# Replacements in an antibody Fv modelled against toxin Y4kP

The target was toxin Y4kP from Paracoccaceae: MTGTLPVVFSDRSRDRLRAIQGHIAFHNIRAAERVMACILAAAEMLGDHPELGMLWQNGPTRALSVPGLPYRIHYRVVRNQRIEVITVAHNRQLPPKAL

The starting Fv, with each chain numbered sequentially: VH: DVQLQESGPSLVKPSQTLSLTCSVTGDSISSNAWSWIRKFPGNRLEYMGYVSSSGGTSYNPSLKSRISITRDTSKNQYYLDLNSVTTEDTATYYCANYKLTYWGQGTLVTVSA VL: DIVLTQSPATLSVTPGNSVSLSCRASQSLFPNLHWYQQKSHESPRLLIKAARLLASGIPSRFSGSGSGTDFTLSINSVETEDFGMYFCQQNFIGPTTFGGGTKLEIK

The predicted pose of the binder on its target:
């Protein structure tokens, strides 16, 4: 059975997750919890399927759309060693820089 | 179907190196990340570190000057070396996959003069 | 490092009664908190993943809840095979850490 790569969240990505959670929780704490769970579950799948996300702007980073939500996970695959989650972006916002 | 088993000495003297082997069956160690965890008397668990599928390592900062995790892909084994042990290193040592879903049975290592 | 504080340290219960075990994190983990059981002379076994997802083969009397910093493991109608140690664990922020454990024992 193919093994799992560790999934590591950068400081930038954790800050983005806090911002997303705070924005949604202002209106609905339970919805915020569900959205966070969906995003984090999608990120975890990348450990098992490192190439699940599409190449972002011809690489080298990738983006995975979170099913049913307007969010993308931007990440890189570090040489069969780990997945690094760089940030989480909203589909209606400007593309993230410094990927 | 993945199975892990620890082996090594059950008694180590202070200042020596504690060396353990984990034998893995049902998966190739080169396609996964593998961990060492220990449980102290009093039931406290400590994550020690892992070796990745590429051979890179990540260690608990509390151990980083003393710990080494290595592997031998031809034997499908990975290893723990913990240098300069004291009686405070007495614990049950477990090997496990990175996700901590498959664990070895554990081996008690006592550090005593 | 993230500190996981479990309470109570020991919980005595008569089989058939229900219990709840608490784990508090020093920083928000969102739902990324996991629960393990370790019975005497056995290795740890994953019970609950990501606060509330029941692991394969785990009886439905186990459930988890919480998000952020406060998490609860619940056992509905405790059975005799449930006695042992319970640990929470996180690997979301910094090095992996475990809680100090709750011992579930027969009353």
């Amino acid at each position: 059975m193919t093994g799992t790569l560790p999934v590591v969240f950068s400081d930038r990505s954790r800050d983005r997750l806090r911002a997303i959670q705070g924005h949604i929780a202002f209106h609905n704490i339970r919805a915020a919890e569900r959205v966070m769970a969906c995003i984090l579950a999608a990120a975890e799948m990348l450990g098992d399927h490192p190439e699940l996300g599409m190449l972002w702007q011809n690489g080298p980073t990738r983006a995975l759309s979170v099913p049913g939500l307007p969010y993308r996970i931007h990440y890189r695959v570090v040489r069969n060693q780990r997945i690094e989650v760089i940030t989480v972006a909203h589909n209606r916002q400007l593309p993230p820089k410094a990927l | 179907d993945v199975q892990l088993q620890e082996s090594g000495p059950s008694l180590v003297k202070p200042s020596q190196t504690l060396s353990l082997t984990c034998s893995v069956t049902g998966d190739s160690i080169s396609s996964n990340a593998w961990s060492w965890i220990r449980k102290f008397p009093g039931n406290r668990l400590e994550y020690m570190g892992y070796v990745s599928s590429s051979g890179g390592t990540s260690y608990n900062p509390s151990l980083k000057s003393r710990i080494s995790i290595t592997r031998d892909t031809s034997k499908n084994q990975y290893y723990l070396d913990l240098n300069s042990v004291t009686t405070e290193d007495t614990a049950t040592y477990y090997c496990a996959n990175y996700k901590l879903t498959y664990w070895g049975q554990g081996t008690l290592v006592t550090v005593s003069a | 490092d993230i500190v996981l504080t479990q309470s109570p340290a020991t919980l005595s219960v008569t089989p058939g009664n229900s219990v709840s075990l608490s784990c508090r994190a020093s920083q928000s983990l969102f739902p990324n908190l996991h629960w393990y059981q370790q019975k005497s002379h056995e290795s740890p076994r994953l019970l609950i993943k990501a606060a509330r997802l029941l692991a394969s083969g785990i009886p439905s009397r186990f459930s988890g809840s919480g998000s952020g910093t406060d998490f609860t493991l619940s056992i509905n109608s405790v059975e005799t095979e449930d006695f042992g140690m319970y640990f929470c664990q996180q690997n979301f922020i910094g090095p992996t850490t475990f809680g100090g454990g709750t011992k579930l024992e027969i009353k």

All structures and outcomes here were computed rather than measured, so every statement about binding is a prediction from a modelled interface.

## VH p.Asn32Pro/p.Tyr98Phe and VL p.Asn32Arg

The first variant combined three replacements. VH Asn32 in CDR-H1 had grazed the toxin's Gly3 and Thr4, and VH Tyr98 in CDR-H3 had rested against Pro6 in the same N-terminal loop. VL Asn32 in CDR-L1 had lightly touched the toxin's Leu40.

Predicted binding was much weaker than for the starting design, which remained the current lead. The complex could not be modelled reliably. A constrained backbone, a lost hydroxyl and a large charge beside a leucine were all possible causes, and this variant could not separate them.

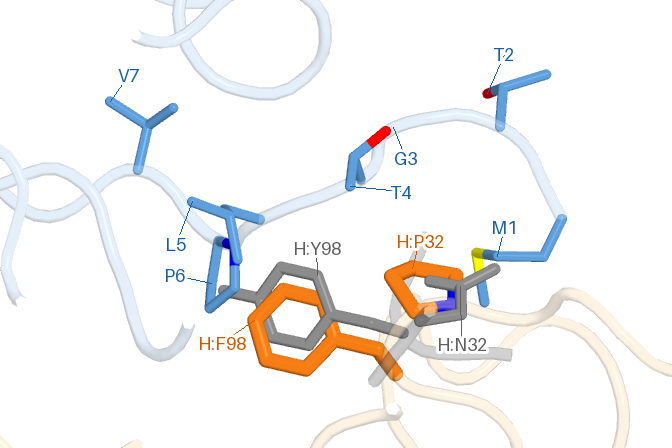
VH p.Asn32Pro/p.Tyr98Phe is shown by toxin residues Met1 to Val7, with old side chains in gray, new ones in orange and the toxin's residues in blue. The close-ups each come from a single predicted structure, whose polar contacts are dashed; only those that persist from model to model count as bonds in the text.

## VH p.Ser52Gly/p.Gly56Arg and VL p.Phe92Tyr

VH Ser52 and Gly56, both in CDR-H2, had made marginal contact with the toxin's Gln81. VL Phe92 in CDR-L3 had lain against the toxin's Phe9, Arg14, Leu17 and Leu40.

This combination also gave far weaker predicted binding and was set aside. No dependable arrangement of the partners emerged. A hydroxyl might have been awkward in the largely nonpolar surroundings of VL Phe92, but the CDR-H2 replacements could equally have been responsible.

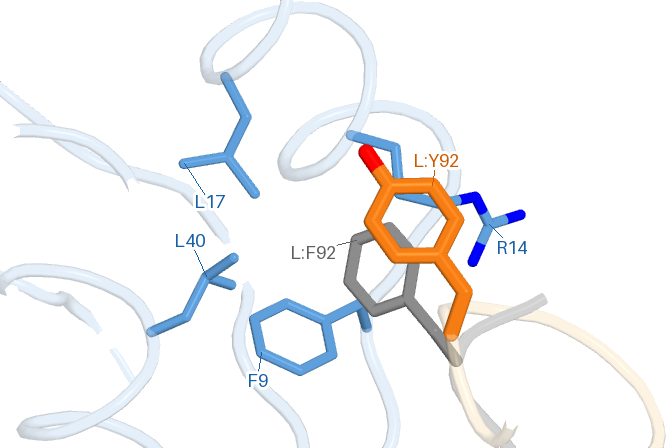
VL p.Phe92Tyr is laid onto the earlier design's pose, beside the toxin's Phe9, Arg14, Leu17 and Leu40.

## VH p.Gly56Arg

Here arginine alone was introduced, in place of the glycine that skimmed the toxin's Gln81.

Binding was predicted to be much weaker, and the starting design stayed. The position of the Fv on the toxin was again uncertain. Arginine may have crowded the site, faced repulsion from the toxin's Arg79 or disturbed a turn that needed glycine. Because it was damaging by itself, the preceding variant said little about its two companions.

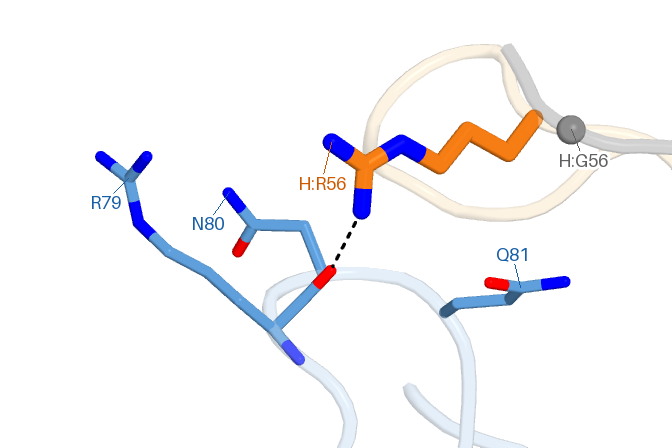
VH p.Gly56Arg is shown with the toxin's Arg79, Asn80 and Gln81.

## VH p.Ser52Ala/p.Lys99Arg and VL p.Asn32Leu

VH Ser52 had only brushed the toxin's Gln81, as VL Asn32 had its Leu40. VH Lys99 in CDR-H3 had formed a salt bridge with the toxin's Asp48.

Predicted binding became much stronger, and this variant took over as the current lead. VH Arg99 bridged both Glu44 and Asp48 of the toxin, hydrogen-bonded to the Glu44 backbone and packed against Thr4 and Glu44. VH Ala52 settled against the toxin's Gln81, and VH Ser54 gained a main-chain hydrogen bond with its Asn80. VL Leu32 packed against the toxin's Leu40, which VL Phe92 no longer did.

Each replacement made chemical sense: a guanidinium group can serve two carboxylates, a methyl group can fill a small gap, and leucine suits a hydrophobic neighbour. Their separate shares of the gain were unknown.

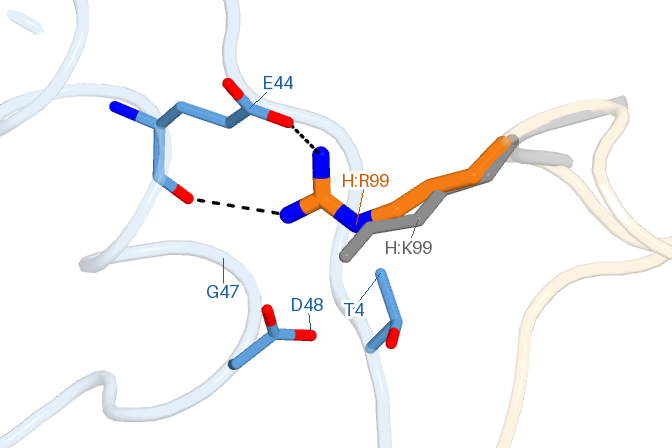
VH p.Lys99Arg is shown with the toxin's Thr4, Glu44, Gly47 and Asp48.

## VL p.Leu32Ala

The newly introduced leucine, which lay against the toxin's Leu40, was shortened to alanine.

The prediction was for weaker binding, so leucine was retained. VL Ala32 hardly reached the toxin's Leu40, and VL Phe30 lost its contact there too. New packing of VL Pro31 on the toxin's Met36 and VL Phe92 on its Leu17 evidently did not compensate. A methyl group was probably too short to cover this hydrophobic spot.

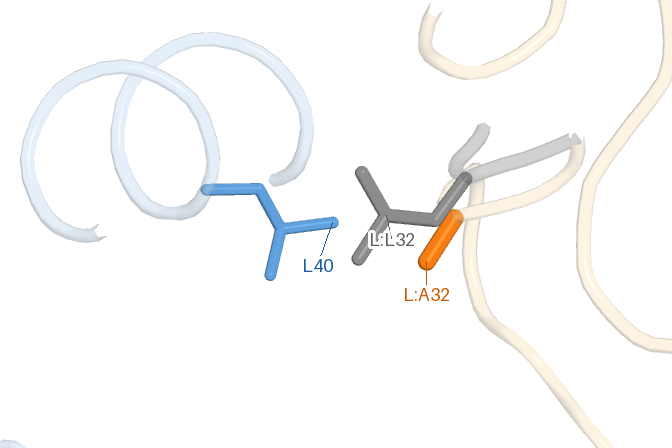
VL p.Leu32Ala is shown beside the toxin's Leu40.

## VL p.Leu32Phe

The same leucine, still the partner of the toxin's Leu40, was exchanged for an aromatic residue.

Much weaker binding was predicted, and the current lead was unchanged. The model found no convincing placement for the Fv. Since phenylalanine is also hydrophobic, size or shape was the likely difficulty: a broad, rigid ring may not fit where a branched chain did.

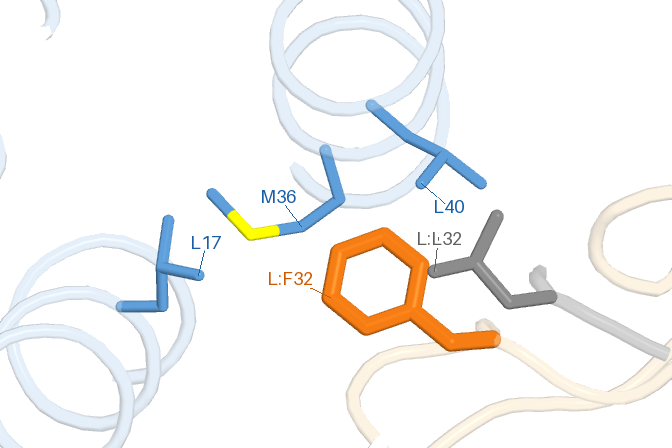
VL p.Leu32Phe is shown with the toxin's Leu17, Met36 and Leu40.

## VH p.Tyr98Phe

This replacement, now made singly, removed the hydroxyl from the tyrosine that rested on the toxin's Pro6.

Predicted binding weakened sharply, and tyrosine stayed. VH Phe98 still packed against the toxin's Pro6, and the only contact lost was between VL Pro31 and the toxin's Ala37. These contacts did not explain so large an effect. The hydroxyl appeared to matter, perhaps by positioning the ring or its loop.

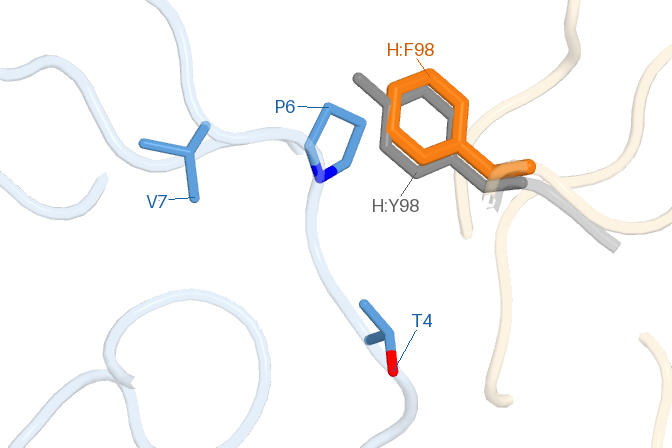
VH p.Tyr98Phe is shown with the toxin's Thr4, Pro6 and Val7.

## VH p.Arg99Glu

The charge was reversed at VH Arg99, which had paired with the toxin's Glu44 and Asp48 and touched its Thr4.

The variant was far weaker in predicted binding and was dropped. It yielded no trustworthy complex. Glutamate could make neither salt bridge and would have faced two acids on neighbouring turns of a helix, so repulsion was the natural inference.

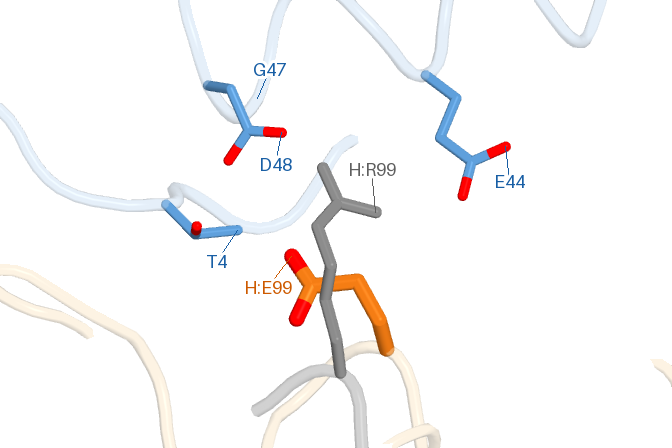
VH p.Arg99Glu is shown with the toxin's Thr4, Glu44, Gly47 and Asp48.

## VL p.Pro31Asp

VL Pro31 in CDR-L1 had packed against Ala37 and Leu40 on that same toxin helix.

With aspartate, predicted binding was stronger, and the variant became the current lead. VL Asp31 touched those two residues only lightly, while the framework residue VL Ser67 gained a hydrogen bond to the toxin's Glu33. Aspartate made no salt bridge, so the benefit may have been indirect, with removal of the proline letting the light chain settle differently.

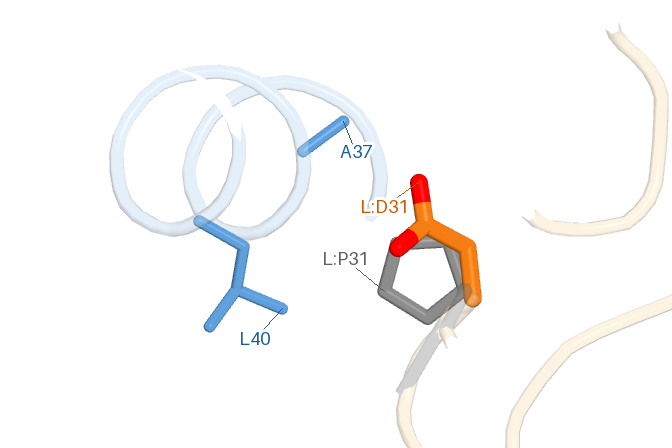
VL p.Pro31Asp is shown with the toxin's Ala37 and Leu40.

## VH p.Ser54Gln/p.Arg99Ile/p.Tyr102Phe

VH Ser54 in CDR-H2 had packed against the toxin's Asn80 and shared a main-chain hydrogen bond with it. VH Arg99 had engaged the toxin's Glu44 and Asp48, whereas VH Tyr102 in CDR-H3 had no persistent contact with the toxin.

Together the replacements made predicted binding much weaker, and none was kept. The binding geometry was left unresolved. Isoleucine could not have preserved the salt bridges, which made it a plausible culprit, although its effect was not isolated.

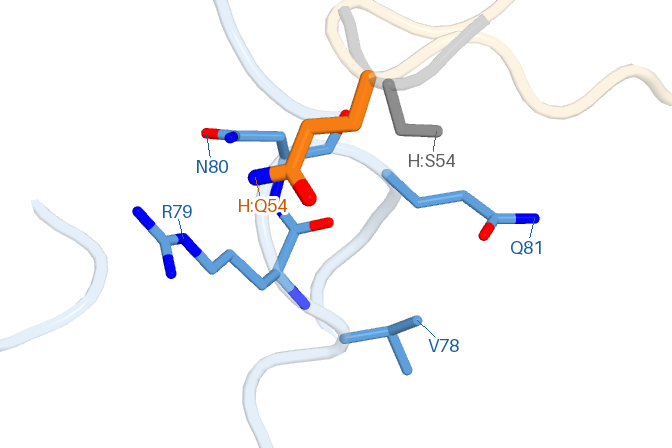
VH p.Ser54Gln is superimposed on the earlier design's pose, beside the toxin's Val78, Arg79, Asn80 and Gln81.

## VH p.Tyr98Ser

Serine replaced the tyrosine lying on the toxin's Pro6, retaining a hydroxyl but no ring.

The result was far weaker predicted binding, and the current lead stood. VH Ser98 merely grazed the toxin's Thr4 and Pro6, and VH Ser53 and Ser54 both lost their main-chain hydrogen bonds with its Asn80. Aromatic rings stack well against proline, and losing this support may have shifted the heavy chain. Taken with the phenylalanine variant, this suggested a need for both ring and hydroxyl.

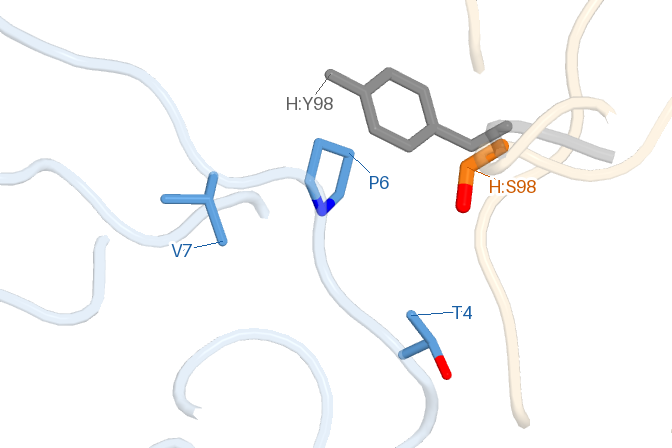
VH p.Tyr98Ser is shown with the toxin's Thr4, Pro6 and Val7.

## VH p.Tyr50Thr and VL p.Phe30Tyr/p.Asp31Gln

VH Tyr50 in CDR-H2 had supplied another ring against the toxin's Pro6. VL Phe30 in CDR-L1 had spanned two toxin helices, touching Leu17, Arg18, Gln21, Met36 and Leu40, while VL Asp31 had skimmed Ala37 and Leu40.

Predicted binding was weaker, so the replacements were discarded. VL Tyr30 kept most of the packing and hydrogen-bonded to the backbone of the toxin's Arg18, and VL Gln31 lay against its Ala37. VH Thr50 scarcely reached the toxin's Pro6, VH Ala33 lost its packing there, and both main-chain bonds to the toxin's Asn80 disappeared. VH Ser53 instead touched the toxin's Gly3 and bonded to the Thr4 backbone, while VH Tyr98 bonded to the Val7 backbone. The losses around Pro6 and Asn80 may have outweighed these gains, but no single replacement could be blamed.

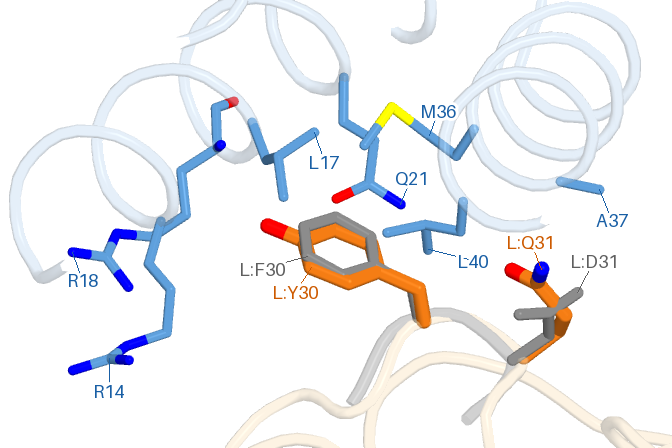
VL p.Phe30Tyr/p.Asp31Gln is shown with the toxin's Arg14, Leu17, Arg18, Gln21, Met36, Ala37 and Leu40.

## VH p.Ser54Tyr

Tyrosine took the place of the serine whose main chain paired with the toxin's Asn80.

Binding was computed to be weaker, and serine was kept. VH Tyr54 packed against the toxin's Met1 and Asn80, and VH Ser31 gained a main-chain bond with its Thr4. However, neither VH Ser53 nor Tyr54 retained a main-chain bond with the toxin's Asn80. The bulky ring probably pushed CDR-H2 out of register.

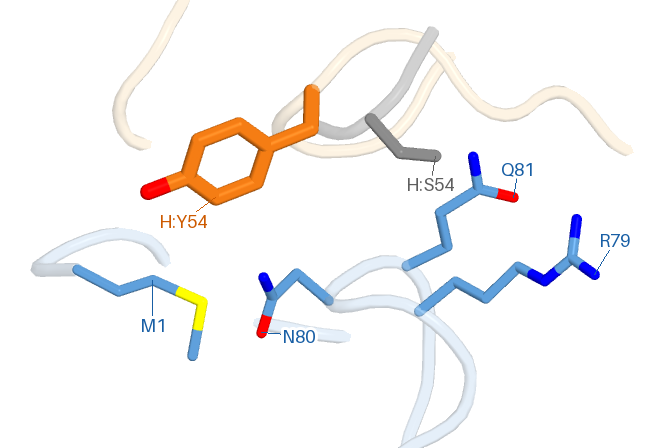
VH p.Ser54Tyr is shown with the toxin's Met1, Arg79, Asn80 and Gln81.

## VL p.Leu32Gly

This replacement removed the entire side chain that packed against the toxin's Leu40.

Predicted binding was much weaker, leaving leucine in place. No credible docked structure was obtained. Glycine would have left a larger gap than alanine and may also have loosened CDR-L1. With smaller and larger residues both disfavoured, the site seemed to select for size as well as hydrophobicity.

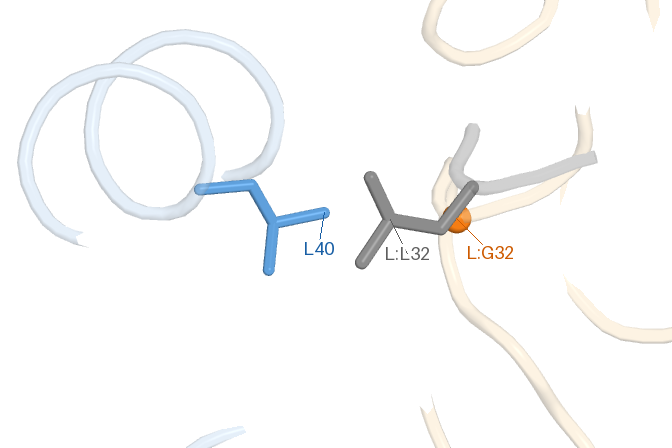
VL p.Leu32Gly is shown beside the toxin's Leu40.

## VH p.Ser53Pro

VH Ser53 in CDR-H2 had packed against the toxin's Asn80 and formed a main-chain hydrogen bond with it.

Proline gave stronger predicted binding, and this variant became the current lead. VH Pro53 gave up the hydrogen bond but packed against both Leu5 and Asn80 of the toxin, while VH Ser54 kept its own bond. The ring probably added useful nonpolar contact and may have stiffened the loop in a suitable shape.

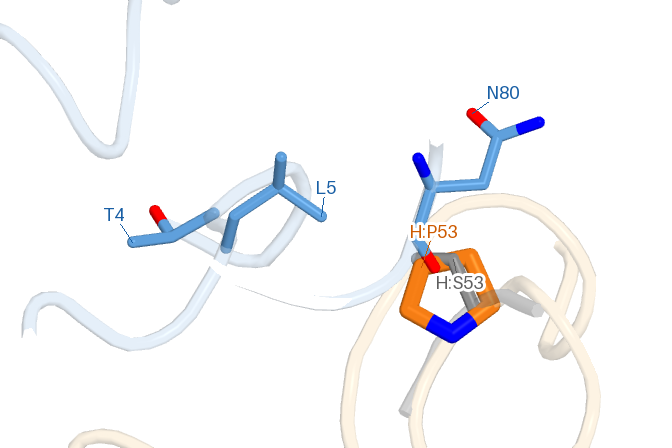
VH p.Ser53Pro is shown with the toxin's Thr4, Leu5 and Asn80.

## VL p.Phe30Leu

Leucine replaced the phenylalanine that reached across the toxin's Leu17, Arg18, Gln21, Met36 and Leu40.

The model predicted weaker binding, and phenylalanine was retained. VL Leu30 still touched the toxin's Leu17, Arg18 and Gln21, but no longer Met36 or Leu40, and VL Ser67 lost its hydrogen bond to the toxin's Glu33. New contacts joined VH Ser31 to the toxin's Thr4, VL Ser28 to its Arg18 and VL Arg52 to its Glu33. Leucine was apparently too small to bridge both helices.

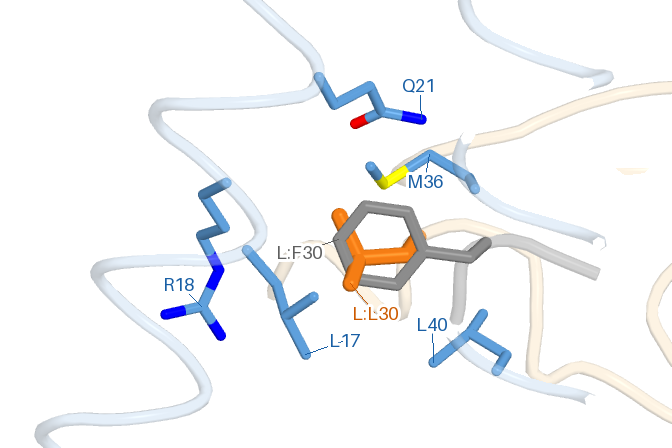
VL p.Phe30Leu is shown with the toxin's Leu17, Arg18, Gln21, Met36 and Leu40.

## The resulting design and the toxin's preferences

The best design overall carried VH p.Ser52Ala/p.Ser53Pro/p.Lys99Arg and VL p.Pro31Asp/p.Asn32Leu. Its interface was modelled with confidence, and its predicted binding was much stronger than at the start.

Its sequence was: VH: DVQLQESGPSLVKPSQTLSLTCSVTGDSISSNAWSWIRKFPGNRLEYMGYVAPSGGTSYNPSLKSRISITRDTSKNQYYLDLNSVTTEDTATYYCANYRLTYWGQGTLVTVSA VL: DIVLTQSPATLSVTPGNSVSLSCRASQSLFDLLHWYQQKSHESPRLLIKAARLLASGIPSRFSGSGSGTDFTLSINSVETEDFGMYFCQQNFIGPTTFGGGTKLEIK

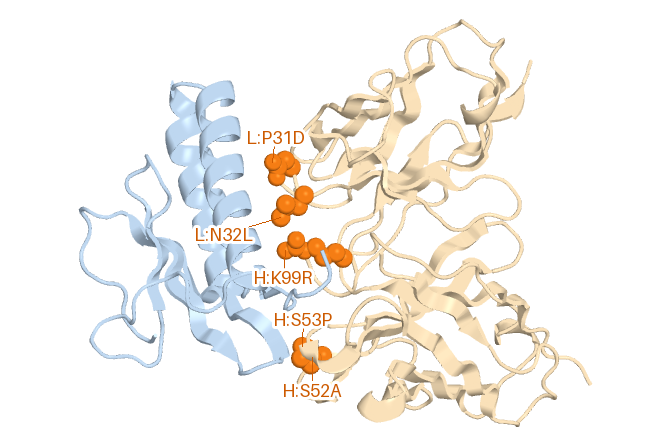
The whole final complex is shown with the toxin in pale blue, the Fv in pale orange and the side chains that differ from the start as orange spheres.

On the toxin's helices, the predictions favoured a ring at VL 30 to span Leu17 to Leu40, and a medium-sized aliphatic leucine at VL 32 against Leu40. Aspartate was preferred to proline at VL 31. The acidic pair Glu44 and Asp48 suited arginine at VH 99, with VL Lys49 also pairing with Glu44. VL Phe92 and Ile93 covered the toxin's Arg14, though neither was tested alone.

Along the toxin's loops, the predictions favoured tyrosine at VH 98 against Pro6, where VH Tyr50 and Ala33 also packed. Near the toxin's Leu5, Asn80 and Gln81, they favoured a compact CDR-H2, with VH Ala52, Pro53, Ser54 and Gly56, that preserved the main-chain bond from Ser54.

They argued against negative charge at VH 99, tyrosine at VH 54, arginine at VH 56, loss of the ring or hydroxyl at VH 98, a shorter side chain at VL 30, and either a void or an aromatic ring at VL 32.